User: What surface does this antibody Fv cover on its target, the FKBP-type domain of bovine peptidyl-prolyl isomerase FKBP9?

Target: GDFLRYHYNGTLLDGTFFDSSYSRNRTFDTYIGQGYVIPGIDEGLLGVCIGEKRRIVVPPHLGYGEEGRGNIPGSAVLVFDIHVIDFH

Starting design: VH: QVHLQQSGAELLRPGTSVKMSCKASGYSFGGSLMGWTKQRPGHGLEWIGDIWPNNGRTNYNEKFKGKATLTADKSSSTAYMQFSSLTSEDSAIYYCARLDFDDIFYIFIDYWGQGTSVTVSS VL: DIILTQDELSNPVTSGESVSISCRSSKSFEHVEHNIRINWFLQRPGQSPQLLIYLNSNRFSGVSDRFSGSGSGTDFTLEISRVKAEDVGVYYCQQRLLRPPTFGGGTKLEIK

Predicted complex (target, then binder):
């Protein structure tokens, strides 16, 4: 239930960009472990600290599966580069 | 367009089980979560849980763990909710509702089914 | 669990007037500056709920600009300007900030 504020870049395994909080010029503010994001992110953010930069590699079964979503193709491995701004 | 068609009304006896369905159309069924809510007169809306059809992963309200079982069948684009050991307190309207992502992170309910009325009486 | 308290409106509302519907949280979400996951739904008589506002202030597709949402911390508000007969129903707020997601008890809007 800890509060987390972070920036992220999301890319496919080949480097193709699909999303970023930087392009919206605002952070993502959330409580950790609530099940409101894909499982790979929810689990991958456990134990983070303020100022930490973490790379989370999400296999398809912890991401968007065989069906994908929008510009994320099916069976994609996702790479998230996270920069923790604030943590309580 | 997005449409959620729920199964018909159920009249059941205490101690039995019920399995209700929610058939989705107009979107990629596995790409969005399916949530379930309970509405009783005078008690408002209660979240029961949700399921991600692409992998079967569920999140339950602790209040309904052991009571509700959520499943999904991707081949028929149908989500199911089973309630066990029915009591009069389970008499309610049950809604399925699609949860979609604004981006990759935020989810919200955007479309609701028409509801399934369950009546438990002796 | 997070309790969301919605007050009753004391009287039916006069058509054409504005109304404010409150939603107060048992926990302060003061740290959340972006992505305030407070949503608002309308349930018209005999119908299923429908989404009006998501992320505190964003109107869902097709929702009239007469509806606006705002708030922070513990206090959240849905404003309805120029109330019409079609606005009759029960309004629910919902939080999806902490598990389990919870709904307010609802605020019934009636028109004179």
């Amino acid at each position: 239930g800890d509060f987390l504020r972070y920036h992220y870049n999301g890319t496919l395994l080949d480097g193709t960009f699909f999303d970023s909080s930087y392009s919206r010029n605002r952070t993502f503010d959330t409580y950790i472990g609530q099940g409101y994001v894909i499982p790979g992110i929810d689990e991958g953010l456990l134990g983070v600290c303020i100022g930490e930069k973490r790379r989370i590699v999400v296999p398809p079964h912890l991401g968007y599966g065989e069906e994908g979503r929008g510009n994320i193709p099916g069976s994609a491995v996702l790479v998230f580069d996270i920069h923790v701004i604030d943590f309580h | 367009q997005v449409h959620l068609q729920q199964s018909g009304a159920e009249l059941l006896r205490p101690g039995t089980s019920v399995k209700m369905s929610c058939k989705a159309s107009g979107y990629s069924f596995g790409g969005s979560l399916m949530g379930w809510t309970k509405q009783r007169p005078g008690h408002g809306l209660e979240w029961i849980g949700d399921i991600w059809p692409n992998n079967g992963r569920t999140n339950y309200n602790e209040k309904f763990k052991g009571k509700a079982t959520l499943t999904a069948d991707k081949s028929s684009s149908t989500a199911y909710m089973q309630f066990s050991s029915l009591t009069s307190e389970d008499s309610a309207i049950y809604y399925c509702a699609r949860l979609d992502f604004d981006d990759i992170f935020y989810i919200f309910i955007d479309y609701w089914g028409q509801g399934t009325s369950v009546t438990v009486s002796s | 669990d997070i309790i969301l308290t919605q007050d009753e409106l004391s009287n039916p509302v006069t058509s054409g007037e504005s109304v404010s519907i409150s939603c107060r949280s048992s926990k302060s979400f003061e740290h959340v500056e972006h992505n305030i996951r407070i949503n608002w739904f309308l349930q018209r008589p005999g119908q299923s709920p429908q989404l009006l506002i998501y992320l505190n202030s964003n109107r869902f597709s097709g929702v009239s600009d007469r509806f606006s949402g705002s708030g922070s911390g513990t206090d959240f508000t849905l404003e309805i300007s120029r109330v019409k007969a079609e606005d009759v129903g029960v309004y629910y707020c919902q939080q999806r900030l902490l598990r389990p997601p919870t709904f307010g008890g609802g605020t019934k809007l009636e028109i004179k």

Advisor: It covers an aromatic pocket and its rim. Heavy CDR3 reaches inside, while the light loops lie around target Tyr31 and Tyr36. Structures and outcomes here are predictions, with no measured affinities behind them. Numbering is sequential along each chain, and residues not marked heavy or light are the target's.

User: What does light phenylalanine 29 to histidine do?

Advisor: It ranks worse than the start. The phenyl ring rests against Tyr31, a contact the more polar histidine does not maintain. Neighboring light Val32 and light Asn35 also lose contacts.

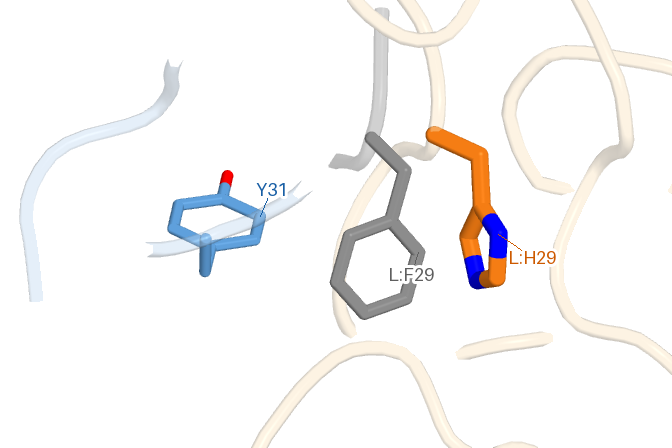
Light phenylalanine 29 to histidine near Tyr31, with the old side chain gray, the new orange and target residues blue. Throughout, dashed lines are the polar contacts of just the one model drawn; the text goes by what most predictions agree on, which may be fewer bonds.

User: And light phenylalanine 29 to threonine?

Advisor: The predicted loss is large, and the complex cannot be placed reliably. Both replacements suggest that a large nonpolar ring suits this spot.

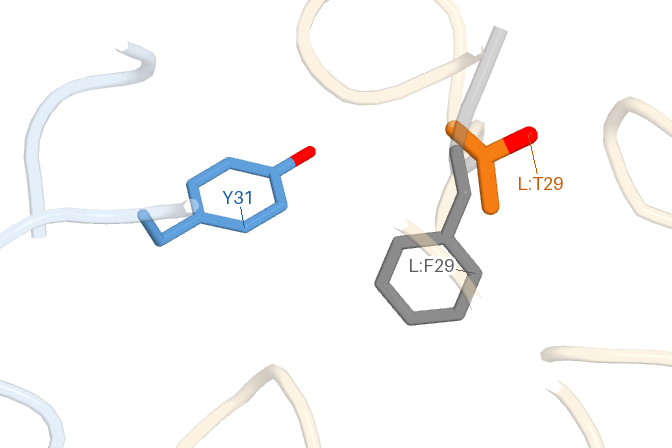
Light phenylalanine 29 to threonine near Tyr31, overlaid on the earlier pose.

User: Heavy phenylalanine 101 to leucine?

Advisor: The ranking holds level, so the start remains the running best. Leucine still lies against Tyr64 and Arg69, though the backbone hydrogen bond to Arg69 goes. Aliphatic bulk apparently suffices.

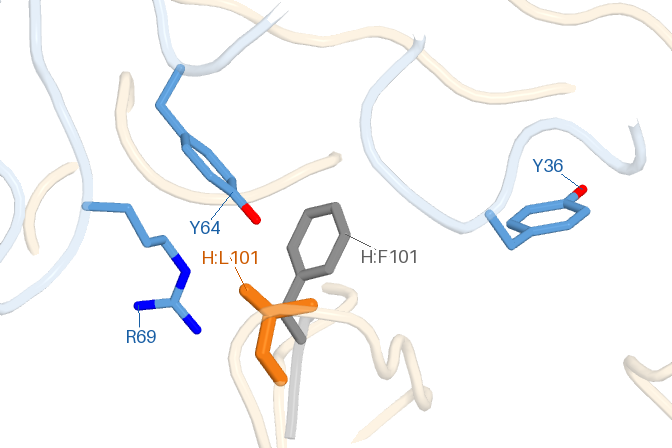
Heavy phenylalanine 101 to leucine, with Tyr36, Tyr64 and Arg69.

User: What about heavy serine 28 to arginine?

Advisor: The calculation is indifferent. Serine hydrogen-bonds to Glu67; arginine leans on it and bonds to its backbone, forming no salt bridge. Heavy CDR3 gains some contacts and loses others.

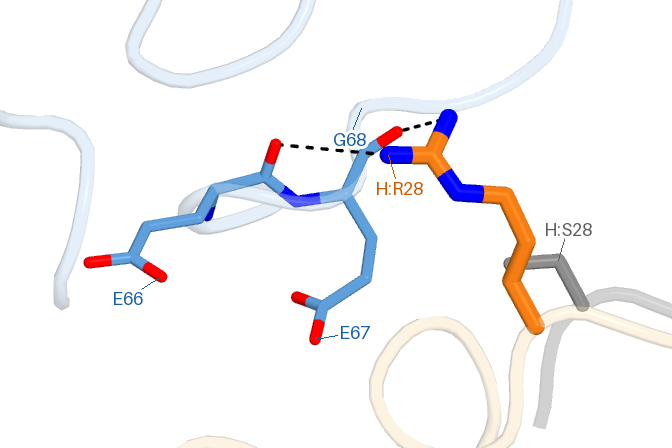
Heavy serine 28 to arginine beside Glu66, Glu67 and Gly68.

User: Heavy phenylalanine 105 to tryptophan?

Advisor: It ranks about the same. Phenylalanine sits in the pocket among Tyr8, Phe28, Val37, Ile41 and Phe80. The larger indole also reaches Tyr6, without evident benefit.

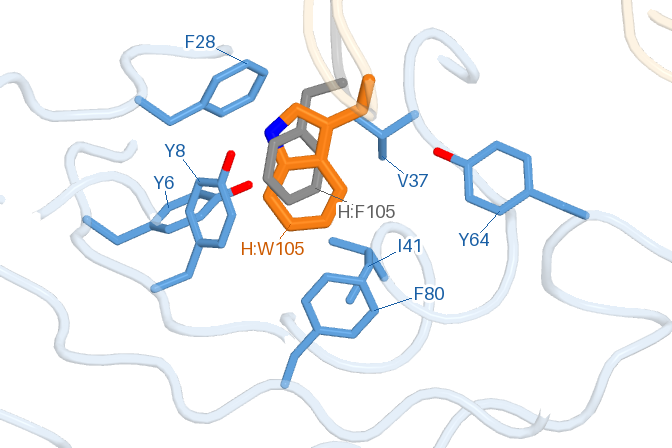
Heavy phenylalanine 105 to tryptophan among Tyr6, Tyr8, Phe28 and Phe80.

User: Heavy asparagine 59 to valine?

Advisor: Neither a predicted gain nor a loss. Neither side chain touches the target consistently, although light Arg99 picks up a bond to the Gly33 backbone.

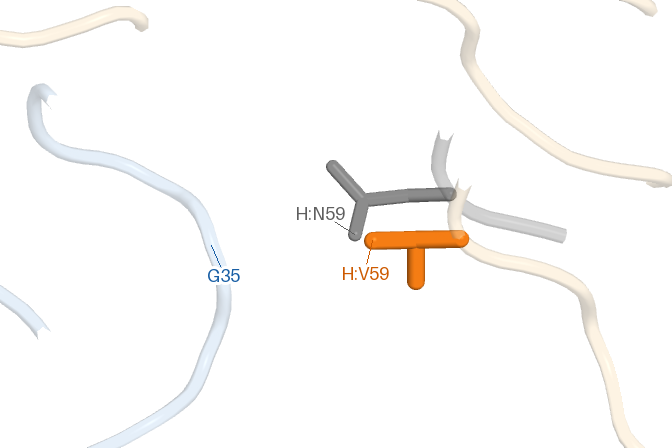
Heavy asparagine 59 to valine, with Gly35.

User: How about heavy isoleucine 104 to serine with light glutamate 33 to aspartate?

Advisor: The pair is strongly disfavored by the calculation, and its pose is uncertain. Isoleucine had nestled against Tyr8, Phe18, Tyr64 and Phe80, while glutamate's backbone bonded to Asp29. Lost pocket packing could be responsible, but the mutations cannot be separated.

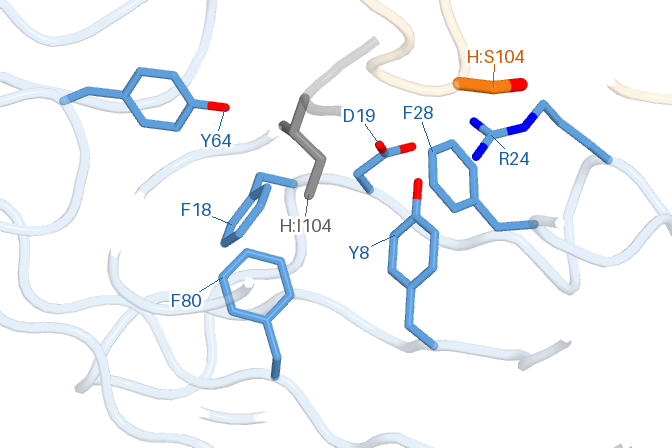
Heavy isoleucine 104 to serine near Tyr8, Phe18, Tyr64 and Phe80, overlaid on the earlier pose.

User: Heavy phenylalanine 105 to serine with light histidine 31 to arginine?

Advisor: The ranking hardly moves. Serine retains only Phe28 among the pocket contacts, while arginine preserves histidine's contacts with Phe3, His88 and Arg5. The contacts do not explain why so much lost packing is tolerated.

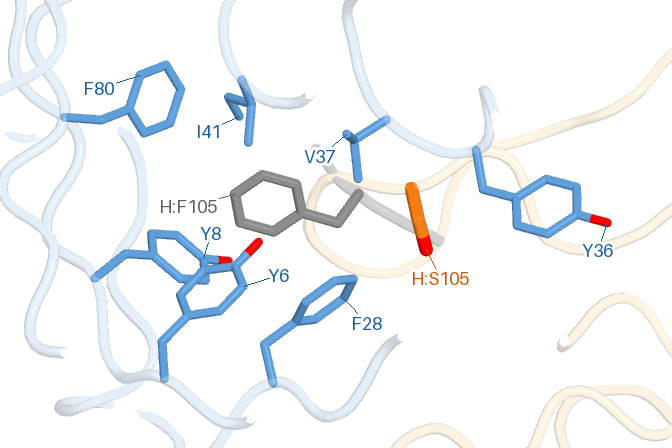
Heavy phenylalanine 105 to serine, with Tyr8, Phe28, Val37 and Phe80.

User: Light leucine 97 to arginine?

Advisor: This is a far poorer predicted binder, with no dependable pose. Leucine lies against Tyr31, where a long, charged side chain may be hard to accommodate.

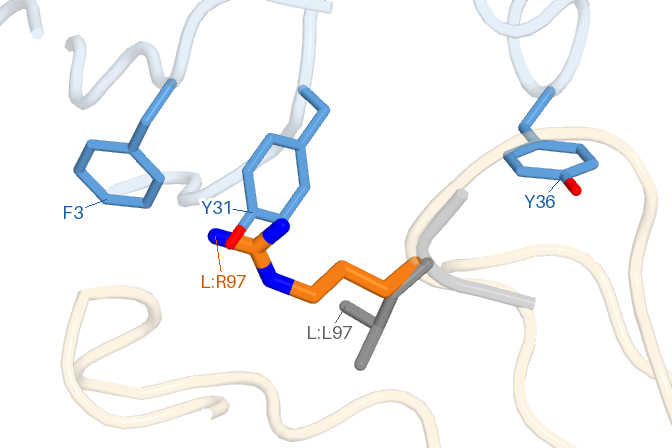
Light leucine 97 to arginine near Phe3, Tyr31 and Tyr36, overlaid on the earlier pose.

User: Light arginine 96 to leucine?

Advisor: It ranks better and becomes the running best. Both residues touch Tyr36, but leucine plausibly does so without the cost of burying a charge. Light Arg99 gains contacts with Gly35 and Tyr36. At Tyr31, light His31 adds a hydrogen bond, while light Phe29 and light Val32 lose their packing.

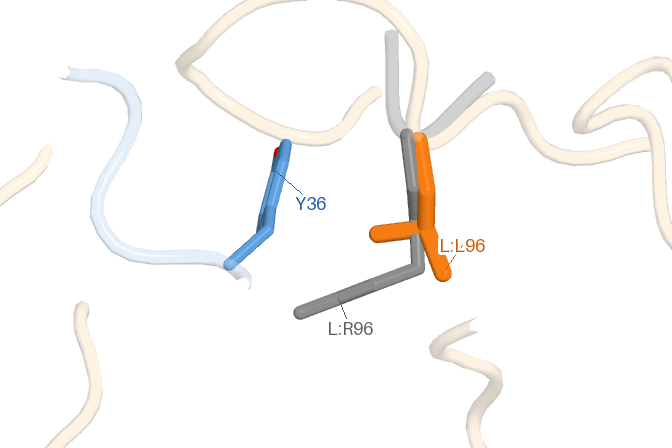
Light arginine 96 to leucine beside Tyr36.

User: Next, heavy glycine 30 to threonine with heavy aspartate 103 to glycine?

Advisor: Together they bring a predicted gain, and both join the running best. Where glycine only grazed Glu67, threonine meets it closely and hydrogen-bonds to the Tyr64 backbone. Losing aspartate removes a salt bridge to Arg24, but the new glycine's backbone bonds to Arg69, and heavy Tyr106 settles against Arg24. Either mutation could account for the gain.

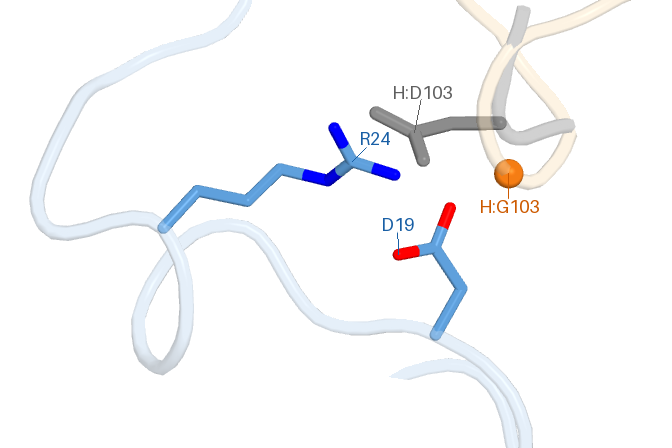
Heavy aspartate 103 to glycine near Asp19 and Arg24.

User: Heavy isoleucine 104 to histidine with light glutamate 33 to serine?

Advisor: This pair ranks worse than the running best. Histidine only brushes the pocket, losing isoleucine's packing on Phe18, Asp19 and Phe80. Serine gives up glutamate's salt bridge to Arg5 and its backbone bond to Asp29. Either loss could matter.

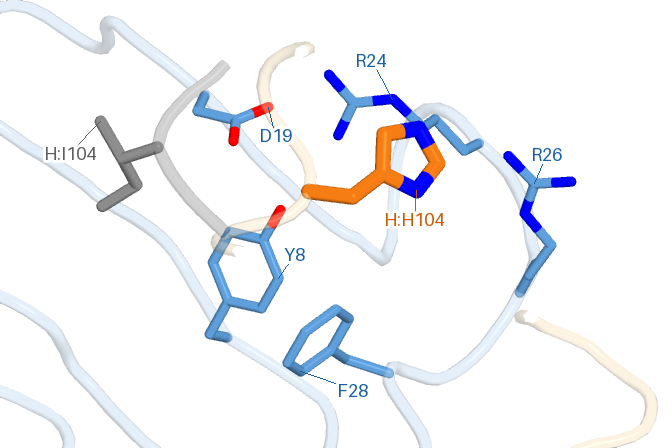
Heavy isoleucine 104 to histidine near Tyr8, Asp19 and Phe28, with the old binder overlaid on the new pose.

User: Heavy isoleucine 107 to methionine with light arginine 99 to glutamate?

Advisor: A large predicted loss follows. Methionine keeps Tyr36 and adds Val37, but glutamate lacks arginine's side-chain bonds to the Gln34 and Gly35 backbone. A carboxylate cannot donate to backbone carbonyls, which may contribute, though heavy CDR1 also loses bonds and neither mutation is tested alone.

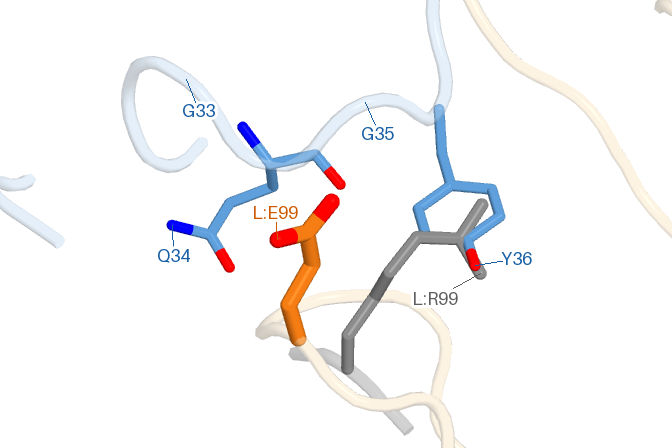
Light arginine 99 to glutamate beside Gln34, Gly35 and Tyr36.

User: Light leucine 97 to valine?

Advisor: Predicted binding is essentially unchanged, and leucine stays. Valine still touches Tyr31, so a smaller hydrophobic residue seems acceptable where arginine is not.

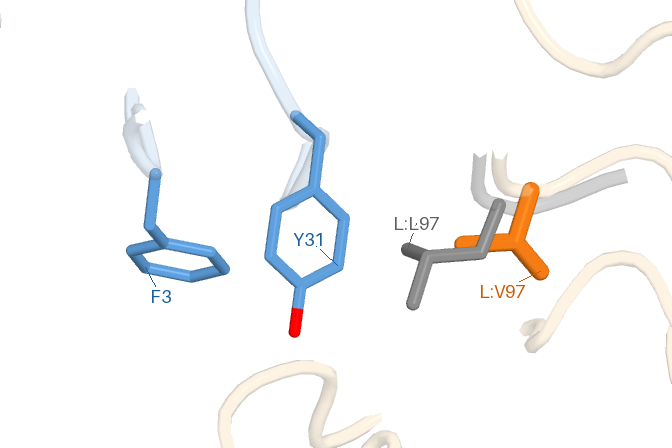
Light leucine 97 to valine, with Phe3 and Tyr31.

User: Heavy isoleucine 104 to threonine?

Advisor: The calculation favors it, so it enters the running best. Threonine loses Phe18 but keeps Phe80, adding a side-chain hydrogen bond to Asp19 and a backbone bond to Tyr64. Its methyl and hydroxyl seem suited to a partly polar pocket wall. Serine lacks that methyl, though its earlier result involves another mutation too.

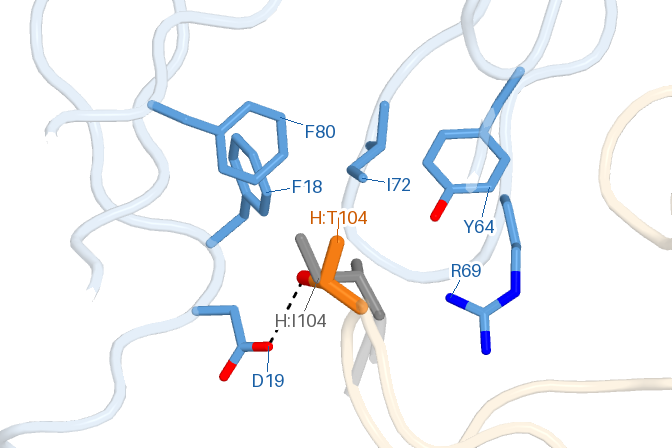
Heavy isoleucine 104 to threonine among Phe18, Asp19, Tyr64 and Phe80.

User: Heavy phenylalanine 105 to leucine?

Advisor: It is a poorer predicted binder. Leucine reaches Phe28 and Val37 but loses Tyr6, Tyr8, Ile41 and Phe80. Underfilling may hurt in this design, yet serine was tolerated in an earlier paired round, so size alone is no full explanation.

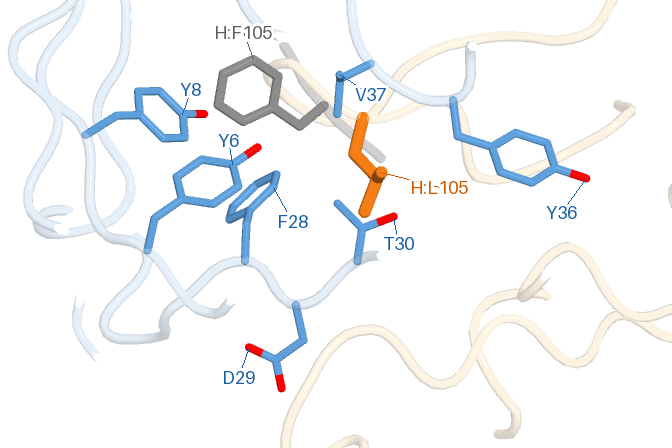
Heavy phenylalanine 105 to leucine, with Tyr6, Tyr8, Phe28 and Val37.

User: And heavy phenylalanine 105 to leucine with light arginine 99 to asparagine?

Advisor: That ranks far worse than the running best. Leucine sheds the same pocket contacts. Asparagine keeps Gln34 and hydrogen-bonds to Tyr36 but misses Gly35, and light Leu98 loses its backbone bond to Tyr36. Since leucine alone costs less, replacing arginine probably adds to the loss.

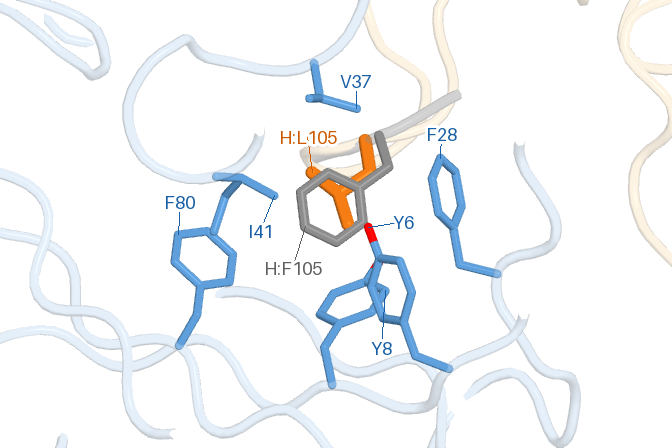
Heavy phenylalanine 105 to leucine, with Tyr8, Phe28, Ile41 and Phe80.

User: Which design comes out best overall?

Advisor: The one carrying light arginine 96 to leucine, heavy glycine 30 to threonine, heavy aspartate 103 to glycine and heavy isoleucine 104 to threonine. It ranks far better than the start, with a confidently predicted interface.

Final design: VH: QVHLQQSGAELLRPGTSVKMSCKASGYSFTGSLMGWTKQRPGHGLEWIGDIWPNNGRTNYNEKFKGKATLTADKSSSTAYMQFSSLTSEDSAIYYCARLDFDGTFYIFIDYWGQGTSVTVSS VL: DIILTQDELSNPVTSGESVSISCRSSKSFEHVEHNIRINWFLQRPGQSPQLLIYLNSNRFSGVSDRFSGSGSGTDFTLEISRVKAEDVGVYYCQQLLLRPPTFGGGTKLEIK

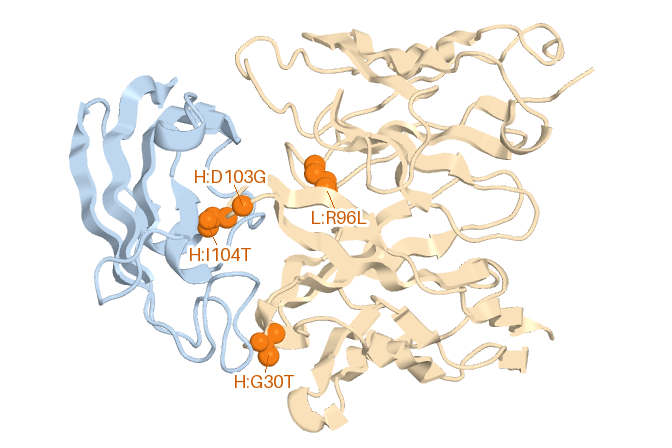
The final complex, with the target pale blue, the binder pale orange and side chains differing from the start as orange spheres.

User: So what does this target want from a binder?

Advisor: In the pocket, the predictions favor threonine at heavy 104, bridging Asp19 and Phe80, beside an aromatic at heavy 105, although the evidence for that ring is mixed. Around Tyr31 and Tyr36 they favor nonpolar side chains: phenylalanine at light 29, leucine at light 96, and leucine or valine at light 97. The rim takes hydrogen bonds, with arginine at light 99 reaching the Gln34 and Gly35 backbone, and threonine at heavy 30 and glycine at heavy 103 favored as a pair.

They disfavor histidine or threonine at light 29, arginine at light 96 or 97, and leucine at heavy 105. Replacing light Arg99 or light Glu33 also looks risky, though that evidence comes only from paired mutations.